A serine on a helix, flanked by a glutamate and an alanine and lying a turn beyond a pair of leucines, marks the site considered here. It belongs to the target, a DC-UbP/UBTD2 N-terminal domain-containing protein from the CS clade, and the binder is a nanobody of 113 residues. All structures and outcomes below are computed, with each effect judged by comparing predicted interfaces rather than by experiment.

Target sequence: MGCASSTPVEEGTTGSNPFDALPAKEKPTKQYARPKWKSQEPMTLSQLQKKREEFWDTQPHYGGDRNIWDALKAACEADQETAKLLIESAGIIVAAHDMTVCYDERGAKYELPKYVLSEPVNLAKDQ

Starting nanobody: QVQLVESGGGLVQPGRSLRLSCAASGYLFRLLASAWYRQAPGKQRELVASIYILGRTEYADSVKGRFTISRDNGKNTVYLQMNSLKPEDTAVYYCNVGKERYWGQGTQVTVSS

Residues are numbered sequentially along each chain, not by an antibody scheme. In the starting model, the nanobody's CDR1 lays Leu31, Leu32 and Ala33 against the target helices that carry Ala71, Leu85, Leu86 and Ser89, while its Arg30 pairs with the target's Asp70. In CDR2, Ile53 and Leu54 gather around the target's Ile68, and Arg56 pairs with the target's Glu105. CDR3 and the framework add peripheral contacts. Every mutation is made in the nanobody, and each mutant is built on and compared with the working design, the best sequence up to that point.

The mutant p.Ile53Val/p.Arg56Tyr is predicted to be strongly deleterious. In CDR2, Ile53 rests against the target's Asn67, Ile68 and Ala90, and Arg56 forms a salt bridge with its Glu105. Valine offers less hydrophobic surface and tyrosine has no positive charge. The model finds no reliable placement for this mutant, so neither loss can be singled out.

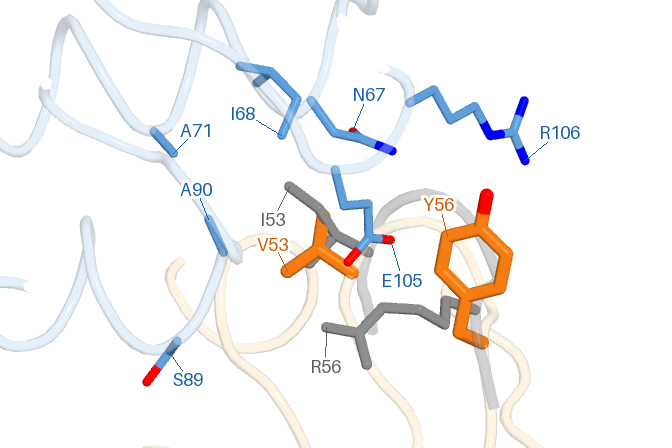
The p.Ile53Val/p.Arg56Tyr sites near target Asn67, Ile68, Ala90 and Glu105, with old side chains in gray, new ones in orange and target residues in blue. Each close-up shows one of several predicted models, with close polar atoms joined by dashes; some don't hold up in repeat predictions, and the text doesn't count them.

With p.Ile53Tyr/p.Glu100Trp, the design comes out far behind in the prediction. Glu100, in CDR3, has no consistent partner to lose, whereas tyrosine puts a large ring where Ile53 fits among the target's Asn67, Ile68 and Ala90. Crowding is plausible, but no dependable complex emerges to show it, and the tryptophan may also contribute.

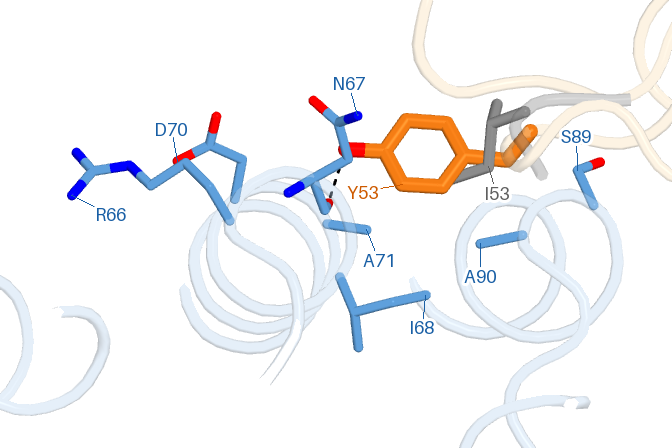
The p.Ile53Tyr site with target Asn67, Ile68, Ala71 and Ala90.

The mutant p.Tyr52Arg/p.Lys99Leu outperforms the working design in silico. Tyr52, in CDR2, only grazes the target's Ser89 and Glu105, but arginine forms a salt bridge with Glu105. In CDR3, Lys99 lies against the target's Ser89, and leucine extends that contact to Glu88 as the nanobody shifts. Better charge pairing and broader packing could each help, and both mutations are carried forward.

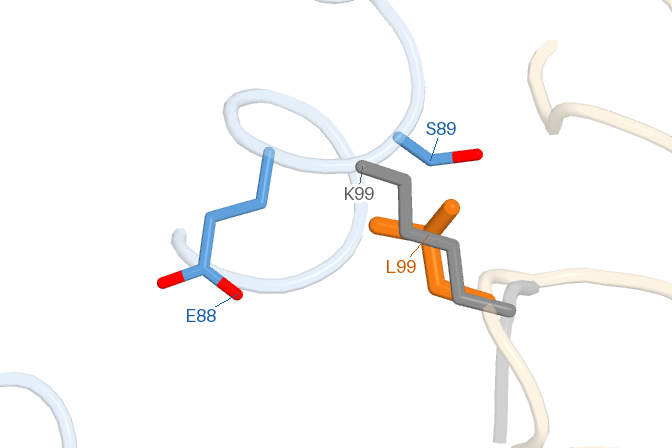
The p.Lys99Leu site with target Glu88 and Ser89, the old binder superposed on the new pose.

Next, p.Leu54Phe underperforms by a wide margin in silico. Leu54, in CDR2, sits among the target's Asp65, Ile68, Asp104 and Arg106 and makes a backbone hydrogen bond to Arg106. Phenylalanine keeps the same neighbors but loses the bond, and the nanobody moves, bringing its Leu32 onto the target's Ser89. The rigid ring probably holds the loop away from its preferred seat.

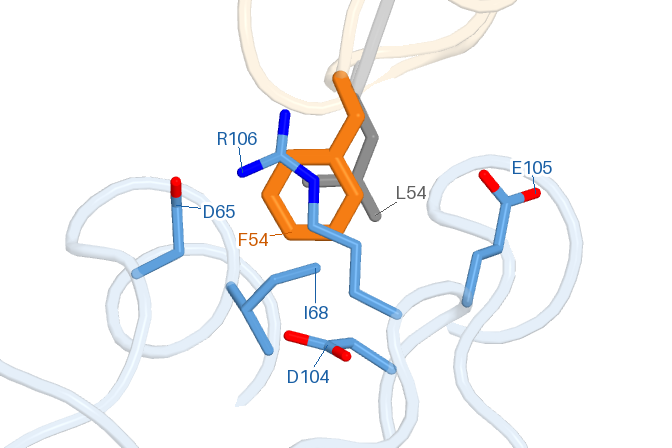
The p.Leu54Phe site with target Asp65, Ile68, Asp104 and Arg106, the old binder superposed on the new pose.

For p.Gly98Tyr, the predicted effect is strongly deleterious. Gly98, in CDR3, makes only glancing contact with the target's Leu85 and Ser89, while tyrosine presses on both and reaches Phe19. The nanobody shifts, however, and its Leu99 leaves the target's Glu88 and Ser89 for Leu85. The room left by glycine may be what lets the loop settle, so filling it need not improve the interface.

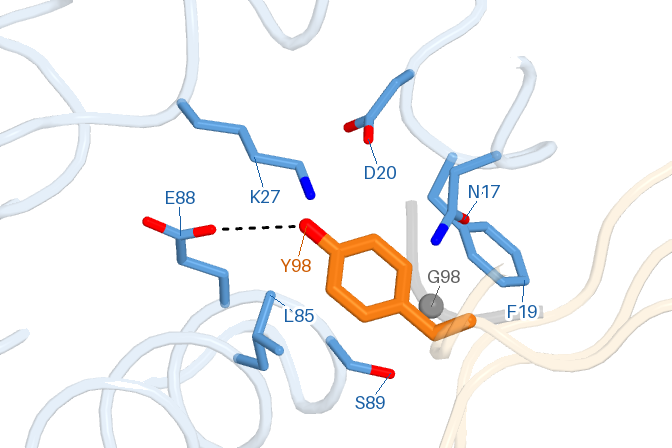
The p.Gly98Tyr site with target Phe19, Leu85, Glu88 and Ser89.

The combination p.Ile53Tyr/p.Gly98Asn falls far behind in the prediction. It places a ring beside the target's Asn67, Ile68 and Ala90, and a polar side chain where glycine skims Leu85 and Ser89. No credible binding mode is found. Both positions may be short of space, although the pairing does not reveal which matters more.

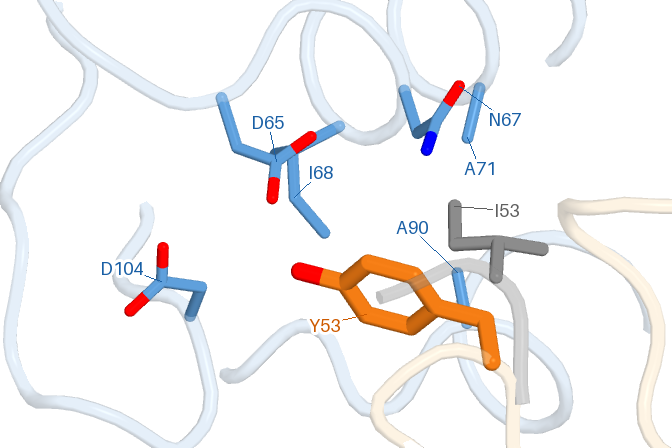
The p.Ile53Tyr site with target Asp65, Asn67, Ile68 and Ala90.

The mutant p.Ile53Leu/p.Leu54Gln is predicted to be beneficial. In a shifted pose, Leu53 keeps the target's Asn67 and Ala90 but gives up Ile68. Gln54 retains the packing of leucine and the backbone bond to the target's Arg106, and adds hydrogen bonds to Asp65 and Asp104. An amide on a flexible stem can satisfy these carboxylates as leucine cannot, a likely source of gain, though the mutations are not tested apart here. Both enter the working design.

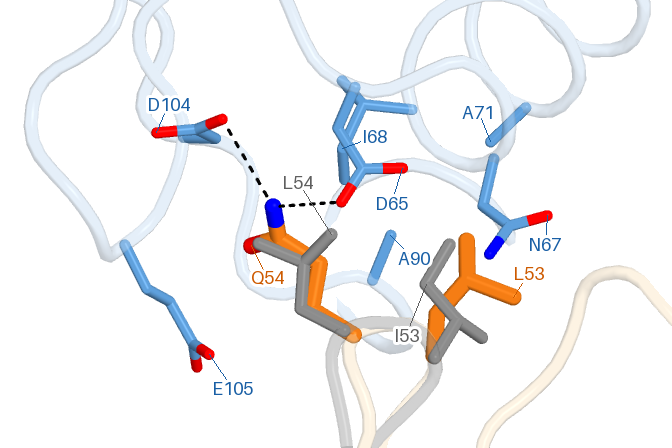
The p.Ile53Leu/p.Leu54Gln sites with target Asp65, Asn67, Ile68, Ala90 and Asp104.

The charge reversal p.Glu100Lys is predicted to be neutral. Neither glutamate nor lysine makes a lasting contact with the target from this CDR3 position, even though the pose changes. A charge without a partner appears to matter little, and the working design keeps Glu100.

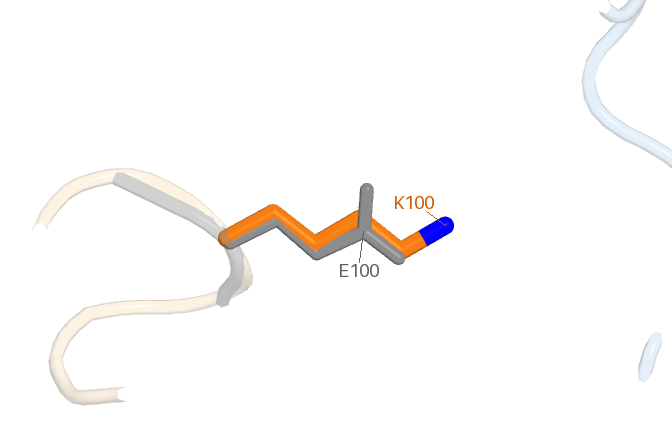
The p.Glu100Lys site, the old binder superposed on the new pose, with no target residue near enough to draw.

With p.Ala33Asp, the design comes out ahead in the prediction. By now Ala33, in CDR1, both lies against the target's Ser89 and bonds to it through the backbone. Aspartate preserves the backbone bond and adds a side-chain hydrogen bond, as suits a short acceptor facing a hydroxyl. The nanobody also adjusts so that its framework Arg45 meets the target's Phe19, which may share in the gain. Asp33 is carried forward.

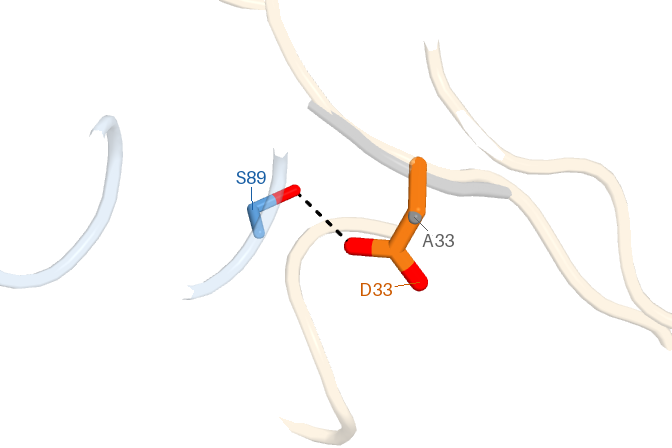
The p.Ala33Asp site with target Ser89, the old binder superposed on the new pose.

The mutant p.Gln54Val/p.Glu100Trp underperforms severely in silico. Val54 still touches the target's Asp65, Ile68 and Arg106, but it loses Asp104 and all the hydrogen bonds of glutamine. Trp100 finds the target's Lys27, where glutamate only brushed Leu22. As the pose shifts, the nanobody's Arg52 also loses a bond it had acquired to the backbone of the target's Glu88. The missing polar contacts offer an explanation, but tryptophan cannot be cleared.

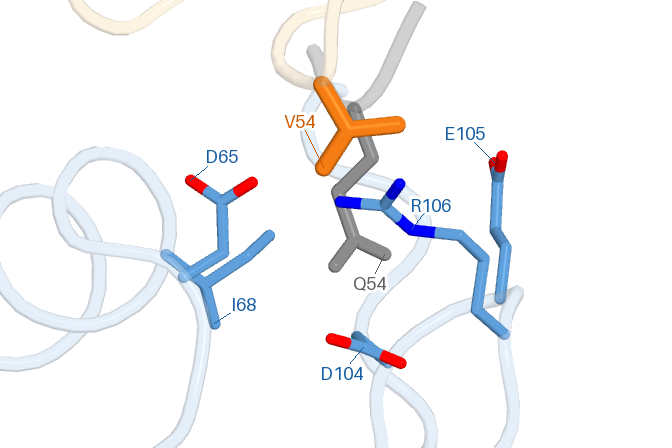
The p.Gln54Val site with target Asp65, Ile68, Asp104 and Arg106.

The pair p.Leu28Val/p.Leu53Ile is predicted to be deleterious. Leu28, in CDR1, covers the target's Thr82 and Leu86, and the shorter valine holds neither. Restoring Ile53 recovers the target's Ile68 and adds a backbone bond to Asn67, yet the shifted nanobody loses the contact between its Arg45 and the target's Phe19. The losses at the edges seem to outweigh the gains in CDR2.

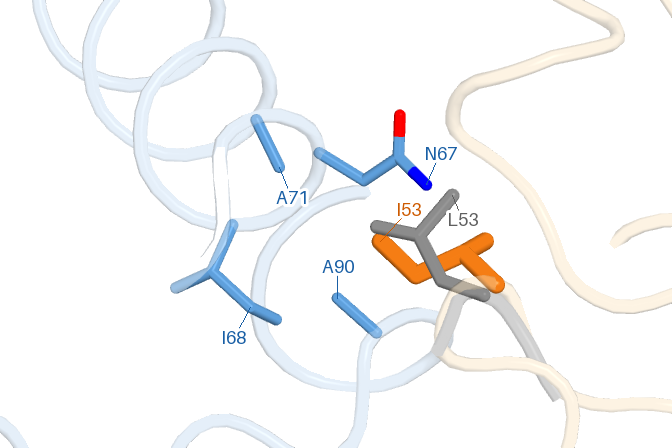
The p.Leu53Ile site with target Asn67, Ile68, Ala71 and Ala90.

For p.Leu32Arg/p.Gly98Val, the prediction is strongly deleterious. Leu32, in CDR1, lies on the target's Leu85 and Leu86, a nonpolar surface poorly suited to a charged group. Valine meanwhile adds a branched side chain in place of Gly98, near the target's Leu85 and Ser89. Either could disrupt the fit, and the model cannot place the mutant with any certainty.

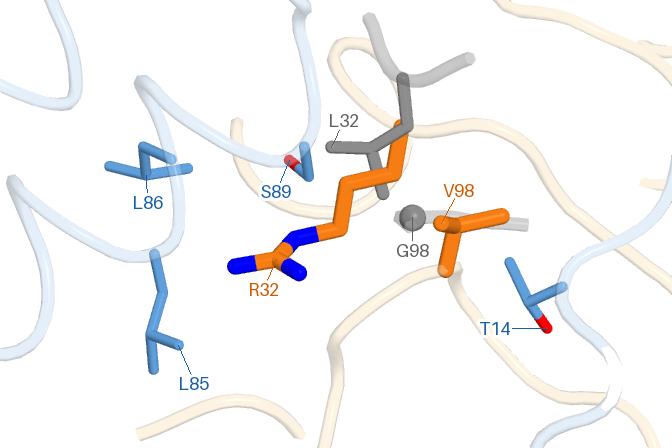
The p.Leu32Arg/p.Gly98Val sites with target Leu85, Leu86 and Ser89.

The CDR1 mutant p.Leu28Pro/p.Leu31Ile comes out far behind in the prediction. The original leucines both touch the target's Leu86, with Leu28 also on Thr82 and Leu31 on Asp70. Proline restricts the backbone and isoleucine branches close to it, so either might distort the loop. Without a trustworthy pose, this remains conjecture.

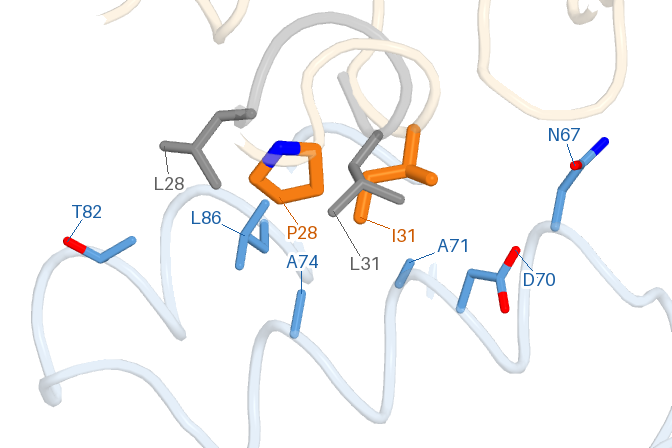
The p.Leu28Pro/p.Leu31Ile sites with target Asp70, Ala71, Thr82 and Leu86.

Also in CDR1, p.Leu28Gln/p.Asp33Trp greatly underperforms in silico. Glutamine brings a polar group to the target's Thr82 and Leu86, and tryptophan replaces the small hydrogen-bonding partner of its Ser89 with a bulky ring. Both look like chemical mismatches, but no convincing complex is obtained and their effects cannot be separated.

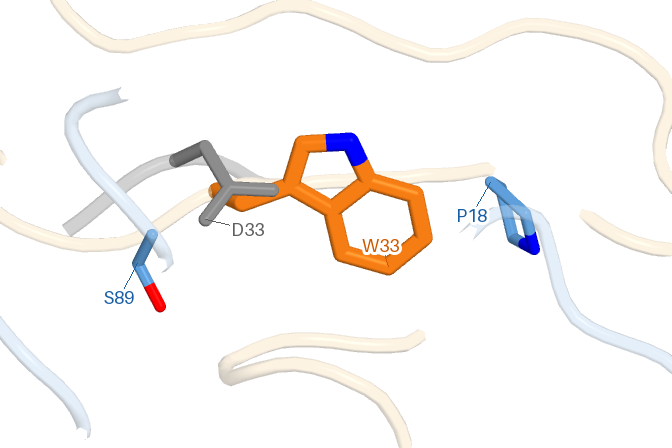
The p.Asp33Trp site with target Pro18 and Ser89.

The single mutation p.Gln54Ser is predicted to be deleterious. Serine maintains none of glutamine's contacts with the target's Asp65, Ile68, Asp104 and Arg106. The nanobody moves, breaking the salt bridge from its Arg30 to the target's Asp70 and the bond from its Arg52 to the backbone of the target's Glu88. Polarity alone seems insufficient at position 54, where the side chain must also reach its partners.

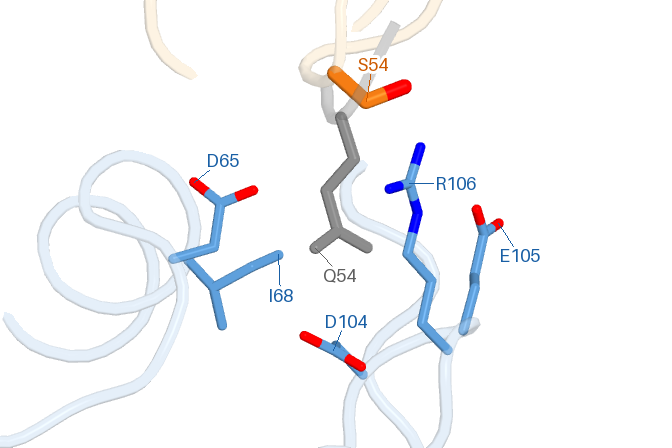
The p.Gln54Ser site with target Asp65, Ile68, Asp104 and Arg106.

With p.Leu31Phe/p.Arg101Asp, the design ends far behind in the prediction. Phe31 keeps the target's Asp70 and Leu86 and adds Ala71 and Ala74. In CDR3, Arg101 lies along the target's Leu85, whereas aspartate forms a salt bridge with Lys27 instead. The shifted nanobody also brings its Leu32 to the target's Ser89 and its Tyr94 to the target's Pro18. These mostly added contacts do not explain the outcome.

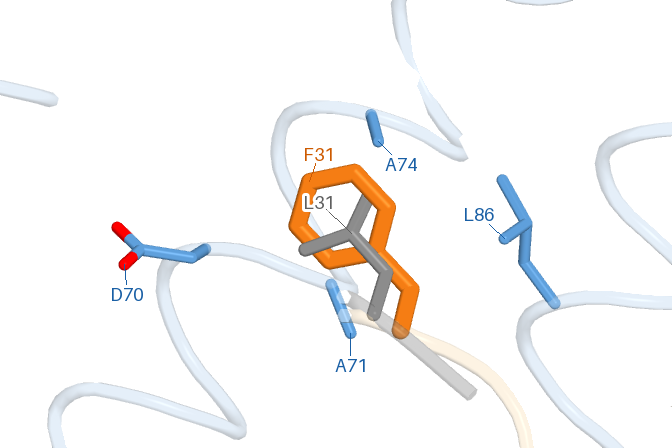
The p.Leu31Phe site with target Asp70, Ala71, Ala74 and Leu86.

The conservative p.Arg56Lys comes out level in the prediction. The pose shifts, and the salt bridge to the target's Glu105 dwindles to a marginal contact. That bridge appears dispensable here, perhaps because the nanobody's Arg52 engages the same glutamate. Arg56 stays in the working design.

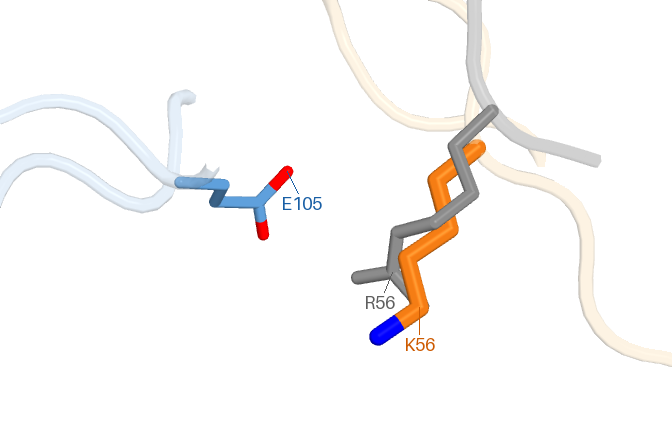
The p.Arg56Lys site with target Glu105.

The mutant p.Leu32Phe/p.Arg52Trp underperforms in silico. Phe32 holds the target's Leu85 and Leu86 and extends to Ser89. Trp52 lies against the target's Lys25 and Ser89, giving up arginine's salt bridge to Glu105 and its bonds to the backbone of Glu88 and Ser89. The nanobody shifts, and its Arg45 and Trp103 leave the target's Phe19. Extra aromatic surface apparently fails to repay these losses, though neither mutation is isolated.

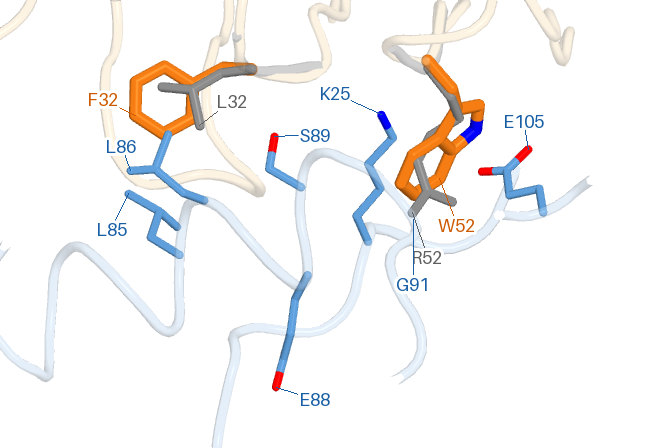
The p.Leu32Phe/p.Arg52Trp sites with target Lys25, Leu85, Leu86, Ser89 and Glu105, the old binder superposed on the new pose.

The isomeric mutation p.Leu32Ile is predicted to be strongly deleterious. Isoleucine keeps the target's Leu86 but trades Leu85 for Ser89. In the altered pose, the nanobody's Asp33 loses its hydrogen bonds to the target's Ser89, and its Arg52 loses the backbone of the target's Glu88. Since size and hydrophobicity are nearly unchanged, shape is the likely cause: moving a branch can unsettle the polar contacts next door.

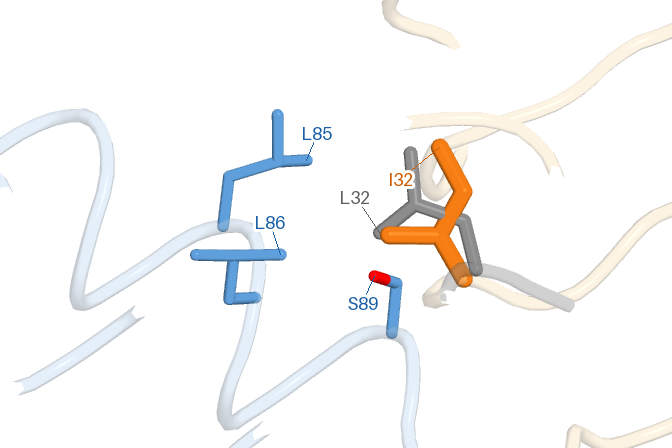
The p.Leu32Ile site with target Leu85, Leu86 and Ser89.

The best design overall is p.Ala33Asp/p.Tyr52Arg/p.Ile53Leu/p.Leu54Gln/p.Lys99Leu. It comes out far ahead of the starting nanobody in the prediction, and its interface is modelled with confidence.

Final nanobody: QVQLVESGGGLVQPGRSLRLSCAASGYLFRLLDSAWYRQAPGKQRELVASIRLQGRTEYADSVKGRFTISRDNGKNTVYLQMNSLKPEDTAVYYCNVGLERYWGQGTQVTVSS

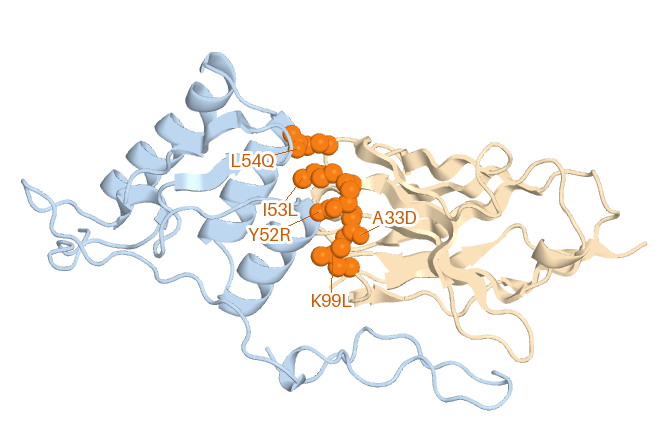
The whole final complex, with the target in pale blue, the binder in pale orange and the side chains that differ from the start as orange spheres.

For this target, the predictions favor close aliphatic packing joined to well-placed polar groups. Binder leucines at 28, 31 and 32 cover the target's Leu86 and its neighbors, with the shape of Leu32 especially important. Leu53 rests on the target's Asn67 and Ala90, and Leu99 on its Glu88 and Ser89. Binder framework residues Arg45, Tyr94 and Trp103 meet the target's Phe19.

The favored polar groups each have a partner within reach. The target's Ser89 takes a short acceptor, Asp33, while its Asp65 and Asp104 take a longer amide, Gln54, whose backbone also bonds to the target's Arg106. Binder Arg30 pairs with the target's Asp70, and binder Arg52 links the target's Glu105 with the backbone of its Glu88 and Ser89. Lysine is tolerated at binder positions 56 and 100.

The predictions disfavor isoleucine at binder position 32, a ring or a short side chain at 54, and tyrosine in place of Gly98. Other replacements of Gly98, substitutions of Leu28 or Leu31, and aromatic residues at 32, 33 or 53 also fare poorly, though only in combined mutants. Above all, the predictions favor preserving the hydrogen bonds around the target's Ser89 and its acidic patch over adding bulk to gain contact.